# A nanobody on ribonuclease P protein component 1

We began with a nanobody lying against ribonuclease P protein component 1 from Thermoplasmata, its long CDR3 across the target's strands and its CDR1 beside a neighbouring loop.

Target: MKAGDFRRRELIGLEVEIVQATCASYLEIRGKVVDETRNTFVIEHEGAEKVVPKECCEFLFREGSHAFKVSGKDIKFRPEDRIKKVR

Starting nanobody: QVQLQESGGGLVQAGGSLRLSCAASGGKSVFSAMAWFRQAPGKAREFAAGINKTGSNIDYEDSVKGRFTISRDNAKNTMYLQMNSLKPEDTAVYYCAATYFTNVLLRDLLNLAAYWGKGTQVTVSS

Backbone model:
Amino acid sequence: MKAGDFRRRELIGLEVEIVQATCASYLEIRGKVVDETRNTFVIEHEGAEKVVPKECCEFLFREGSHAFKVSGKDIKFRPEDRIKKVR
Amino acid sequence: QVQLQESGGGLVQAGGSLRLSCAASGGKSVFSAMAWFRQAPGKAREFAAGINKTGSNIDYEDSVKGRFTISRDNAKNTMYLQMNSLKPEDTAVYYCAATYFTNVLLRDLLNLAAYWGKGTQVTVSS
């Protein structure tokens, strides 16, 4: 099992919203993560797939009744650090 | 960029009424859920009232039920809280919170909301 494959399975299916981005066109893209690459997420937004770069964005992921905020720069480093509670 | 701004707070005597508004700007979509939270001095922020997109699901904290009425106007992107029969224990800063996440329990917006207002002070004198 590859680390990249594990990362994609852990985040694929989660509801996500982009809450900060250097490019405003990524803001408020939201929906379901359908794929993940080393440097991007593919998010199903309003029936269309959007490719969103990780490094320039902050993401709010939902897991159940909790949300956690992740800087896209941090997602590439450690699998155990990618899932965090956000308050 | 989405911003929430509360208004309508102030000083009122016990038994009086206030109407709070929370206007959203910079957003493209109607929020899936919105809620009012309040924080009295020295206390944790607590749920007061919440409402889903359509108004079909509304929840109130027990201590305000029957006295407060939450509503929203999606065309104006604004949520309201009508507060009647105010008591000194209603004194707090009232915060607006909102989320685009779907199928949320309204009380969970404390943990789920990405968007918060700066708050409006409500003071109820005896």

Residues are numbered sequentially along each chain, not by an antibody scheme. However plausible they look, all the structures and binding effects here were computed, not measured.

In the middle of CDR3, Phe101 rested on the target's Glu15, Val16, Leu60 and Arg62. Next to it, Thr102 hydrogen-bonded to Glu15 and Arg62, and Asn103 to Arg62. Further out, the binder's Tyr100 lay against Arg30, its Tyr115 bonded to Glu17, and its Leu112 covered Ser65, His66 and Ala67. From CDR1, Lys28 made a backbone hydrogen bond with the target's Glu28, and Ser29 bonded to Arg30.

Each mutant was built on the current lead, at first this starting design. Every swap names a nanobody residue.

## CDR3 and its surroundings

We start with S29E, D108T, N111W and L112V. Relative to the current lead, predicted binding deteriorated sharply. No reliable pose emerged, so the new contacts were unknown. Ser29 had bonded to the target's Arg30 and Leu112 had covered Ser65 to Ala67, while Asp108 and Asn111 only grazed that stretch. Any of the swaps could have been responsible.

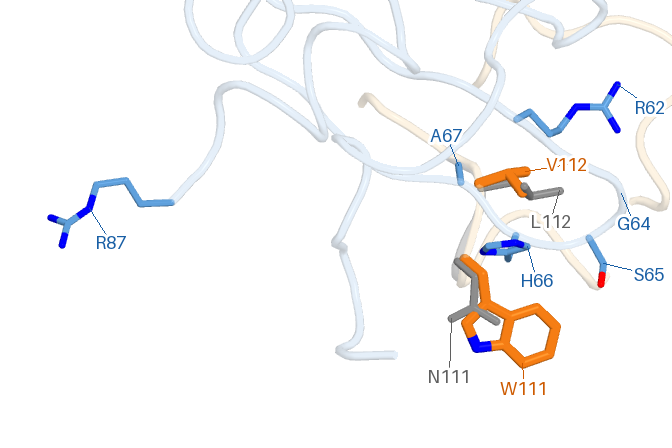
L112V and N111W near the target's Ser65, His66 and Ala67, with old side chains gray, new ones orange and target residues blue. These views use one predicted model apiece and draw its polar contacts as dashes; the text counts only contacts that most of the models share.

After N111D alone, the modelled interface was about as stable as before. Asparagine had brushed the target's Ser65, His66 and Ala67, and the similarly shaped aspartate settled against His66. The added charge apparently bought nothing, and we kept the current lead.

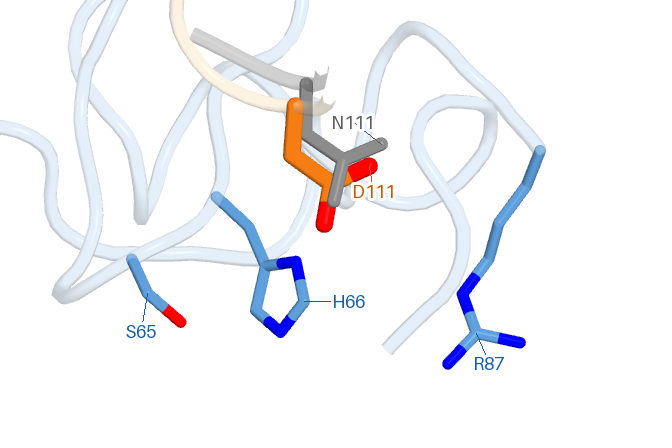
N111D beside the target's Ser65, His66 and Arg87.

The mutant with F101L, T102N, V104D and L112P was predicted to perform far worse than the current lead. It had no dependable pose. Together the swaps removed the central aromatic ring, altered the threonine bonded to the target's Glu15, put a charge near Arg62 and constrained the backbone with proline, so the causes could not be separated.

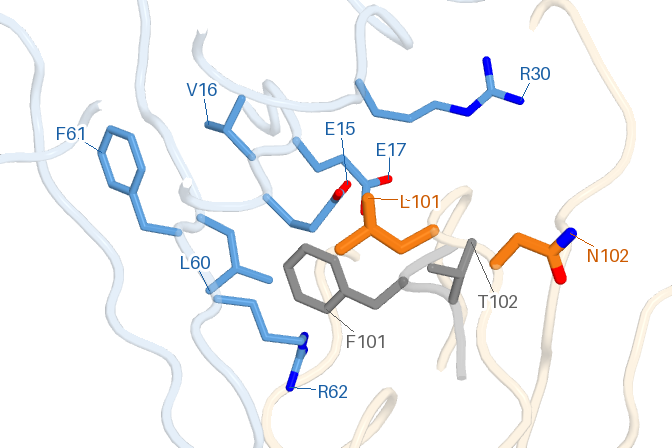
F101L and T102N near the target's Glu15, Val16, Leu60 and Arg62.

What happened with F101A by itself? Predicted binding went down steeply, and the nanobody could not be placed with confidence. Phenylalanine had spanned the target's Val16 and Leu60 along with Glu15 and Arg62, whose side chains have nonpolar stems. A methyl group cannot cover that surface, which suggests the ring was an anchor.

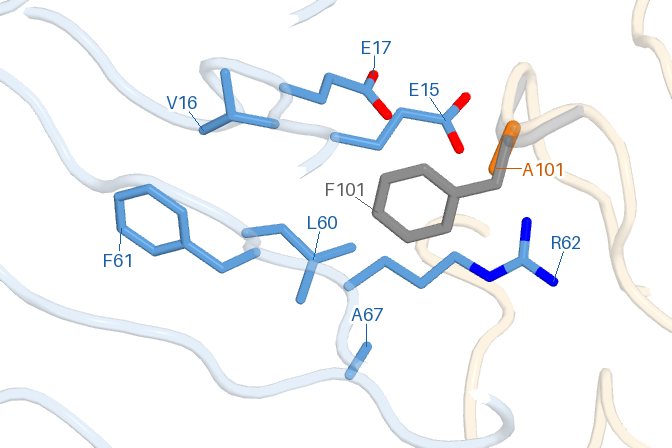
F101A, laid onto the earlier design's pose, with the target's Glu15, Val16, Leu60 and Arg62.

Next came G26S, G27S, Y100I and N111W, and computed binding deteriorated badly. No convincing pose was found. The CDR1 glycines had only skimmed the target's Glu28, but Tyr100 had lain on Arg30. Isoleucine lacks the flat face that suits an arginine, though lost loop flexibility or the bulky Trp111 could also have mattered.

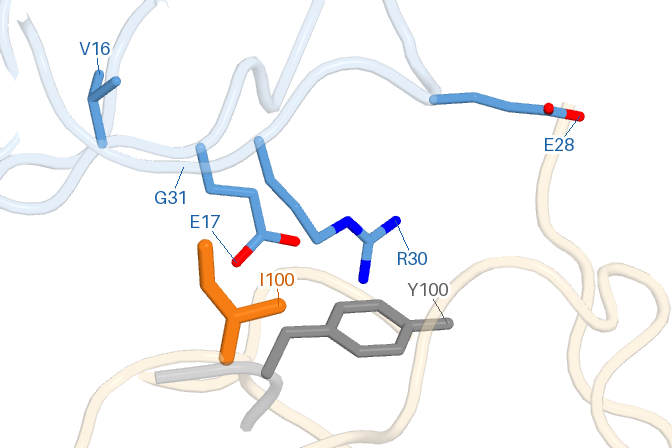
Y100I near the target's Glu17, Glu28 and Arg30.

With K28T, N52S, N111E and L112Y, the interface was predicted to be much less stable. Its geometry was too uncertain to read. Lys28 had bonded to the target's Glu28 through the backbone, and Asn52 in CDR2 had no lasting contact. Larger residues at 111 and 112 may have crowded the target around His66, but that is a guess.

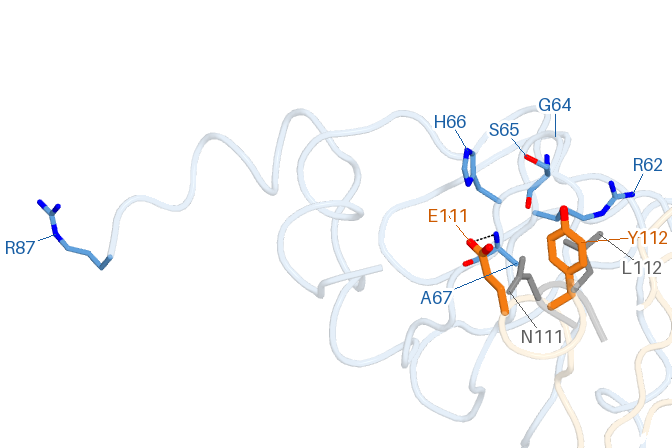
L112Y and N111E near the target's Ser65, His66 and Ala67.

## The stretch from Ser65 to Ala67 on the target

The N111T mutant performed better than the current lead in the predictions. Where asparagine had made glancing contact, threonine hydrogen-bonded to the backbone of the target's Ser65, packed against His66 and formed a backbone-to-backbone bond with Ala67. The binder's Leu112 let go of Ala67. A short, branched side chain with a hydroxyl seemed to fit here better than an amide or a carboxylate. We carried Thr111 forward.

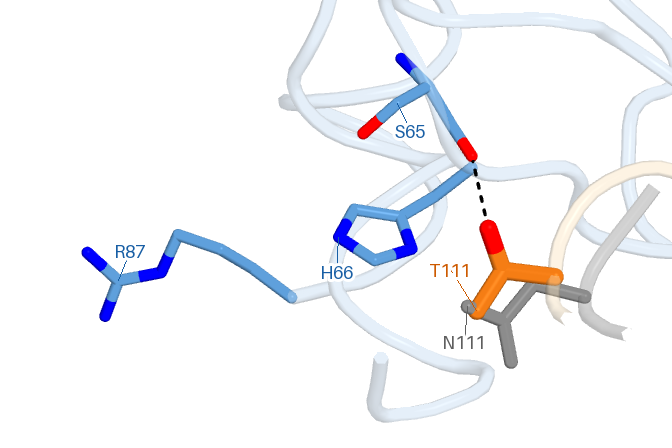
N111T beside the target's Ser65, His66 and Arg87.

When K28T was paired with T111V, predicted binding dropped a long way. Thr28 bonded to and packed against the target's Glu28, and Phe101 picked up Glu17. Val111, however, only brushed Ser65 and Ala67, and the binder's Asp108 came off Ser65. Valine has threonine's shape without its hydroxyl, so the lost bonds at 111 were the likelier cause, though that swap was not tested alone.

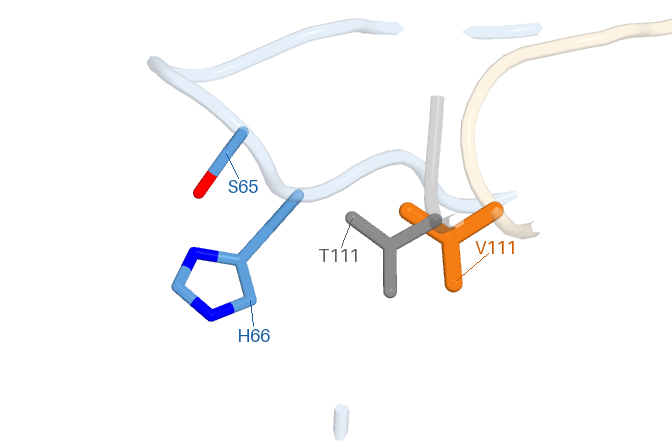
T111V beside the target's Ser65 and His66.

## Around the target's Glu17, Arg30 and Arg62

For G27D with Y115L, predicted binding deteriorated severely. No pose could be trusted. Leucine's side chain cannot supply the hydrogen bond Tyr115 had given the target's Glu17, and aspartate brought a negative charge to a position bordering the target's Glu28. Either might have hurt.

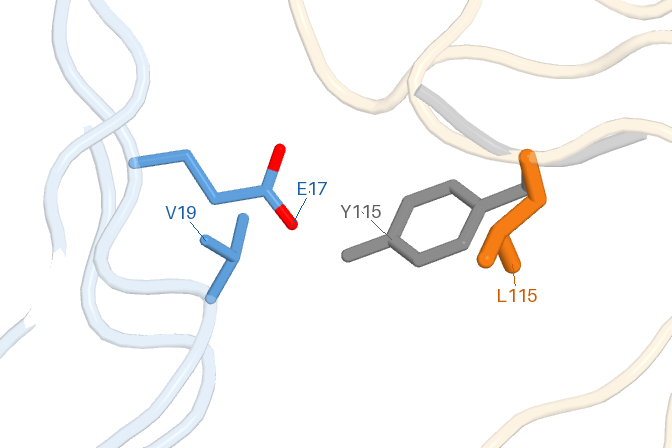
Y115L, laid onto the earlier design's pose, with the target's Glu17 and Val19.

After T102K, V104Y, L112Q and Y115R, the computed interface was far less stable. The nanobody found no clear placement. Thr102 had bonded to the target's Glu15 and Tyr115 to Glu17, while Leu112 packed on Arg62, Ser65 and His66, and Val104 grazed Arg62. Offering positive charges to those glutamates was evidently not enough in this combination.

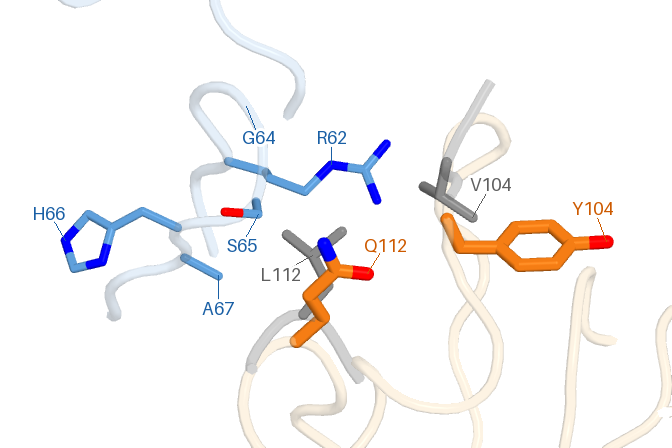
L112Q and V104Y near the target's Arg62, Ser65 and His66.

The mutant carrying S29D, Y100T, A114S and Y115N was expected to perform much worse than the current lead. It too lacked a credible pose. Ala114 had hardly reached the target's Leu60, but the other swaps replaced the serine bonded to Arg30 and both tyrosines on Glu17. Smaller side chains may have left that surface uncovered.

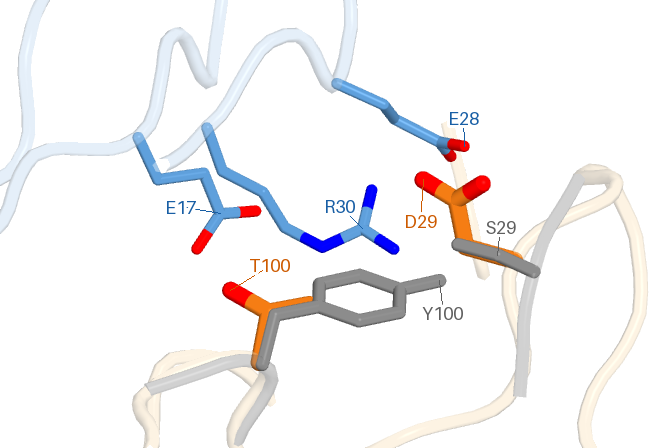
Y100T and S29D, laid onto the earlier design's pose, with the target's Glu17, Glu28 and Arg30.

With G27A, K28T, Y100W and Y115H, predicted binding went up. Trp100 kept the tyrosine's packing on the target's Glu17 and Arg30, extended it to Glu28 and made a backbone hydrogen bond with Glu17. Ala27 now leaned on that same Glu28, and Thr28 added a side-chain bond to it. The framework's Gln1 reached the target's Gln20, Ala21 and Leu27.

There were costs, as His115 only grazed Glu17 and the binder's Asp108 left Ser65. The broader ring and the new hydroxyl plausibly outweighed them, but no single swap could take the credit. All four went forward.

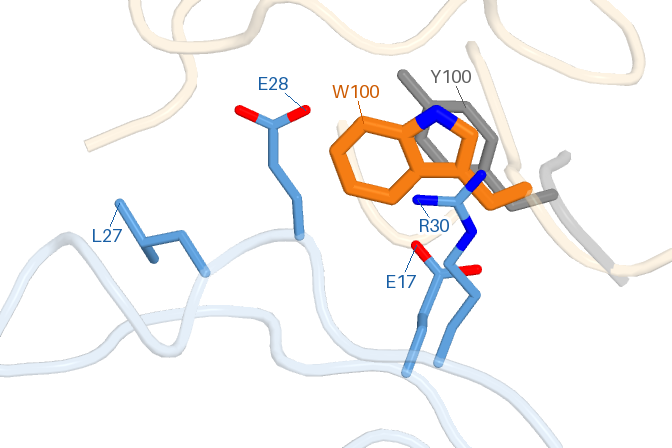
Y100W among the target's Glu17, Leu27, Glu28 and Arg30.

## The rim and the centre of the interface

Then came V104E, for which predicted binding deteriorated greatly. Valine had just touched the target's Arg62, so we might have expected a salt bridge, but glutamate made no stable contact. The binder's Phe101 lost Leu60, and Thr102 lost its backbone bond to Glu15. Val2 also replaced Gln1 against the target's Leu27. Perhaps valine had helped hold CDR3 in shape.

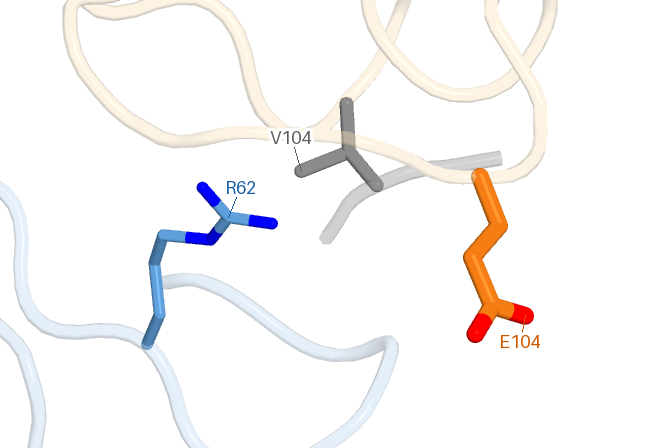
V104E with the target's Arg62.

After G26Y and N57S, the modelled interface was more stable. Tyr26 only skimmed the target's Glu28, much as glycine had, and position 57 in CDR2 stayed out of steady contact. His115 gained a hydrogen bond to Glu17, while Gln1 and Ala27 lost their packing on the target's Leu27 and Glu28, respectively. These contacts did not clearly explain the gain. Both swaps joined the current lead.

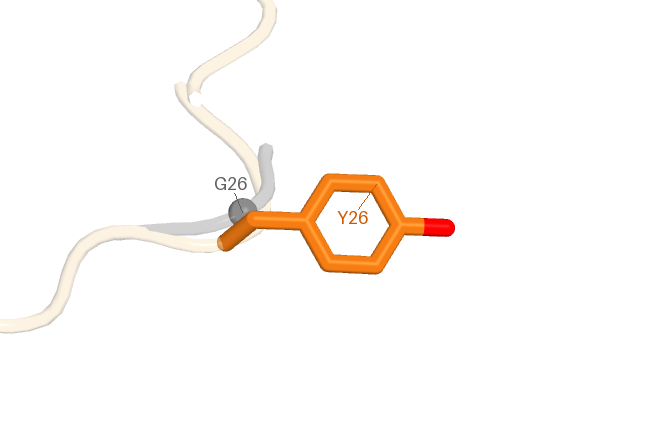
G26Y, with no target residue close enough to be drawn.

The mutant with Y26N, A27H, T28N and N103E was predicted to perform worse than the current lead. Asn28 still bonded to the target's Glu28, though without the backbone bond, and Glu103 kept the backbone bond to Arg62. Positions 26 and 27 drifted out of contact, Ser29 lost its backbone bond to the target's Glu28, and Gln1 released Gln20 and Ala21. The pattern suggested a loosened CDR1.

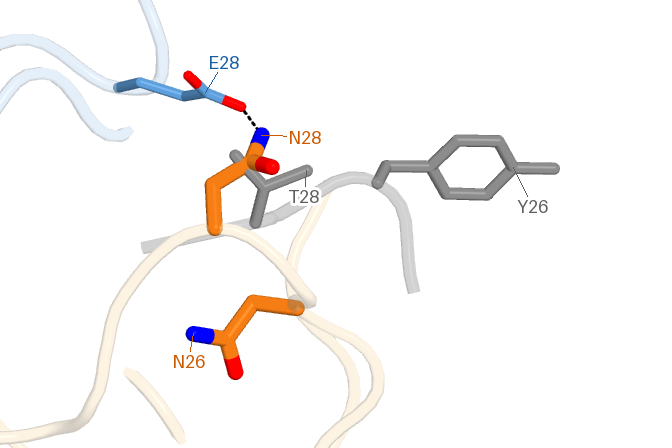
T28N and Y26N with the target's Glu28.

With F101M and V104L, computed binding went down sharply. Leu104 grazed the target's Arg62 as valine had. Met101 retained most of the ring's neighbours but lost Leu60 and a backbone bond to Glu17. Thr102 also lost its bonds to Glu15, and Ser29 its bond to Arg30. A flexible chain probably braced this region less well than a ring, although Leu104 may have contributed.

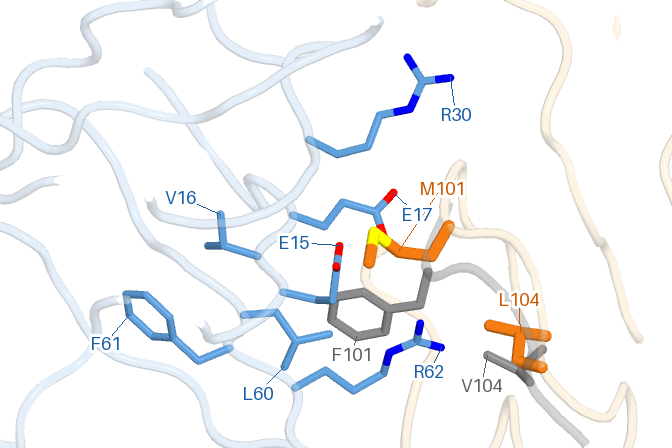
F101M and V104L near the target's Glu15, Val16, Leu60 and Arg62.

For Y26D alone, predicted binding deteriorated heavily. Tyrosine's light touch on the target's Glu28 vanished, Ser29 lost a hydrogen bond to that glutamate, and Gln1 came away from Gln20 and Ala21. Charge repulsion or a change in CDR1's shape could explain so large an effect from so peripheral a position.

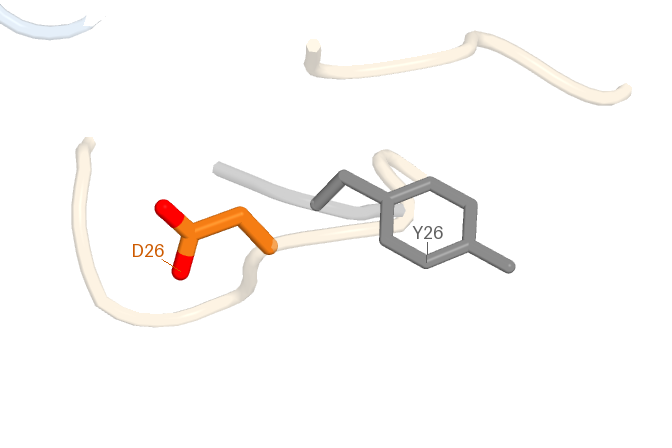
Y26D, with the old binder laid onto the new pose and no target residue close enough to be drawn.

After T28R, the predicted interface was far less stable. Arginine kept the backbone bond to the target's Glu28 but did not replace threonine's side-chain bond, despite its complementary charge. In CDR3, Phe101 lost its backbone bond to Glu17 and Thr102 its side-chain bond to Glu15. Like the original lysine, this long side chain seemed less suited to the glutamate than a short hydroxyl.

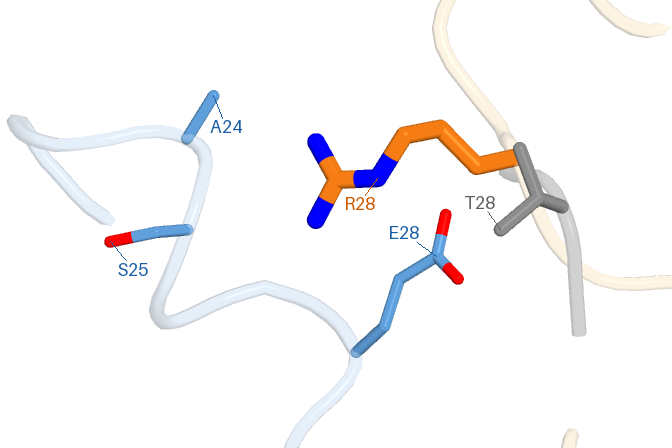
T28R near the target's Ala24, Ser25 and Glu28.

## What the target wants

The best design carried G26Y, G27A, K28T, N57S, Y100W, N111T and Y115H. It was predicted to bind far better than the starting nanobody, with moderate confidence in the modelled interface.

Its sequence: QVQLQESGGGLVQAGGSLRLSCAASYATSVFSAMAWFRQAPGKAREFAAGINKTGSSIDYEDSVKGRFTISRDNAKNTMYLQMNSLKPEDTAVYYCAATWFTNVLLRDLLTLAAHWGKGTQVTVSS

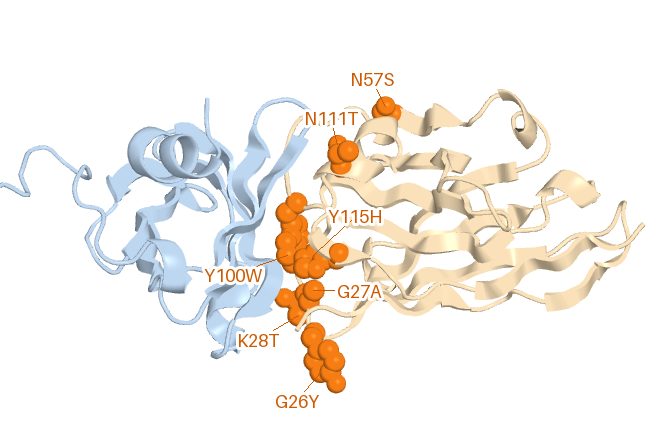
The whole final complex, with the target pale blue, the binder pale orange and side chains that differ from the start as orange spheres.

At the centre, the predictions favored two aromatic residues on the binder: Phe101 over the target's Val16, Leu60 and Arg62, and, less directly tested, Trp100 across Glu17, Glu28 and Arg30. Beside them, the binder's Thr102 and Asn103 tied CDR3 to Glu15 and Arg62, largely through backbone bonds.

Around that centre, they favored small, neutral hydrogen-bonding side chains. The binder's Thr28 and Ser29 served the target's Glu28, and its Thr111 served the backbone of Ser65, with Leu112 packed alongside. The binder's Thr99 and His115 bonded to Glu17, and its Gln1 reached Gln20 and Ala21. Val104 and Tyr26 were worth keeping despite their slight contact.

The predictions argued against giving up the ring at 101, against acids at 26 or 104, against arginine at 28 and probably against losing the hydroxyl at 111. Although this face of the target is rich in charges, simply placing an opposite charge nearby brought no predicted gain.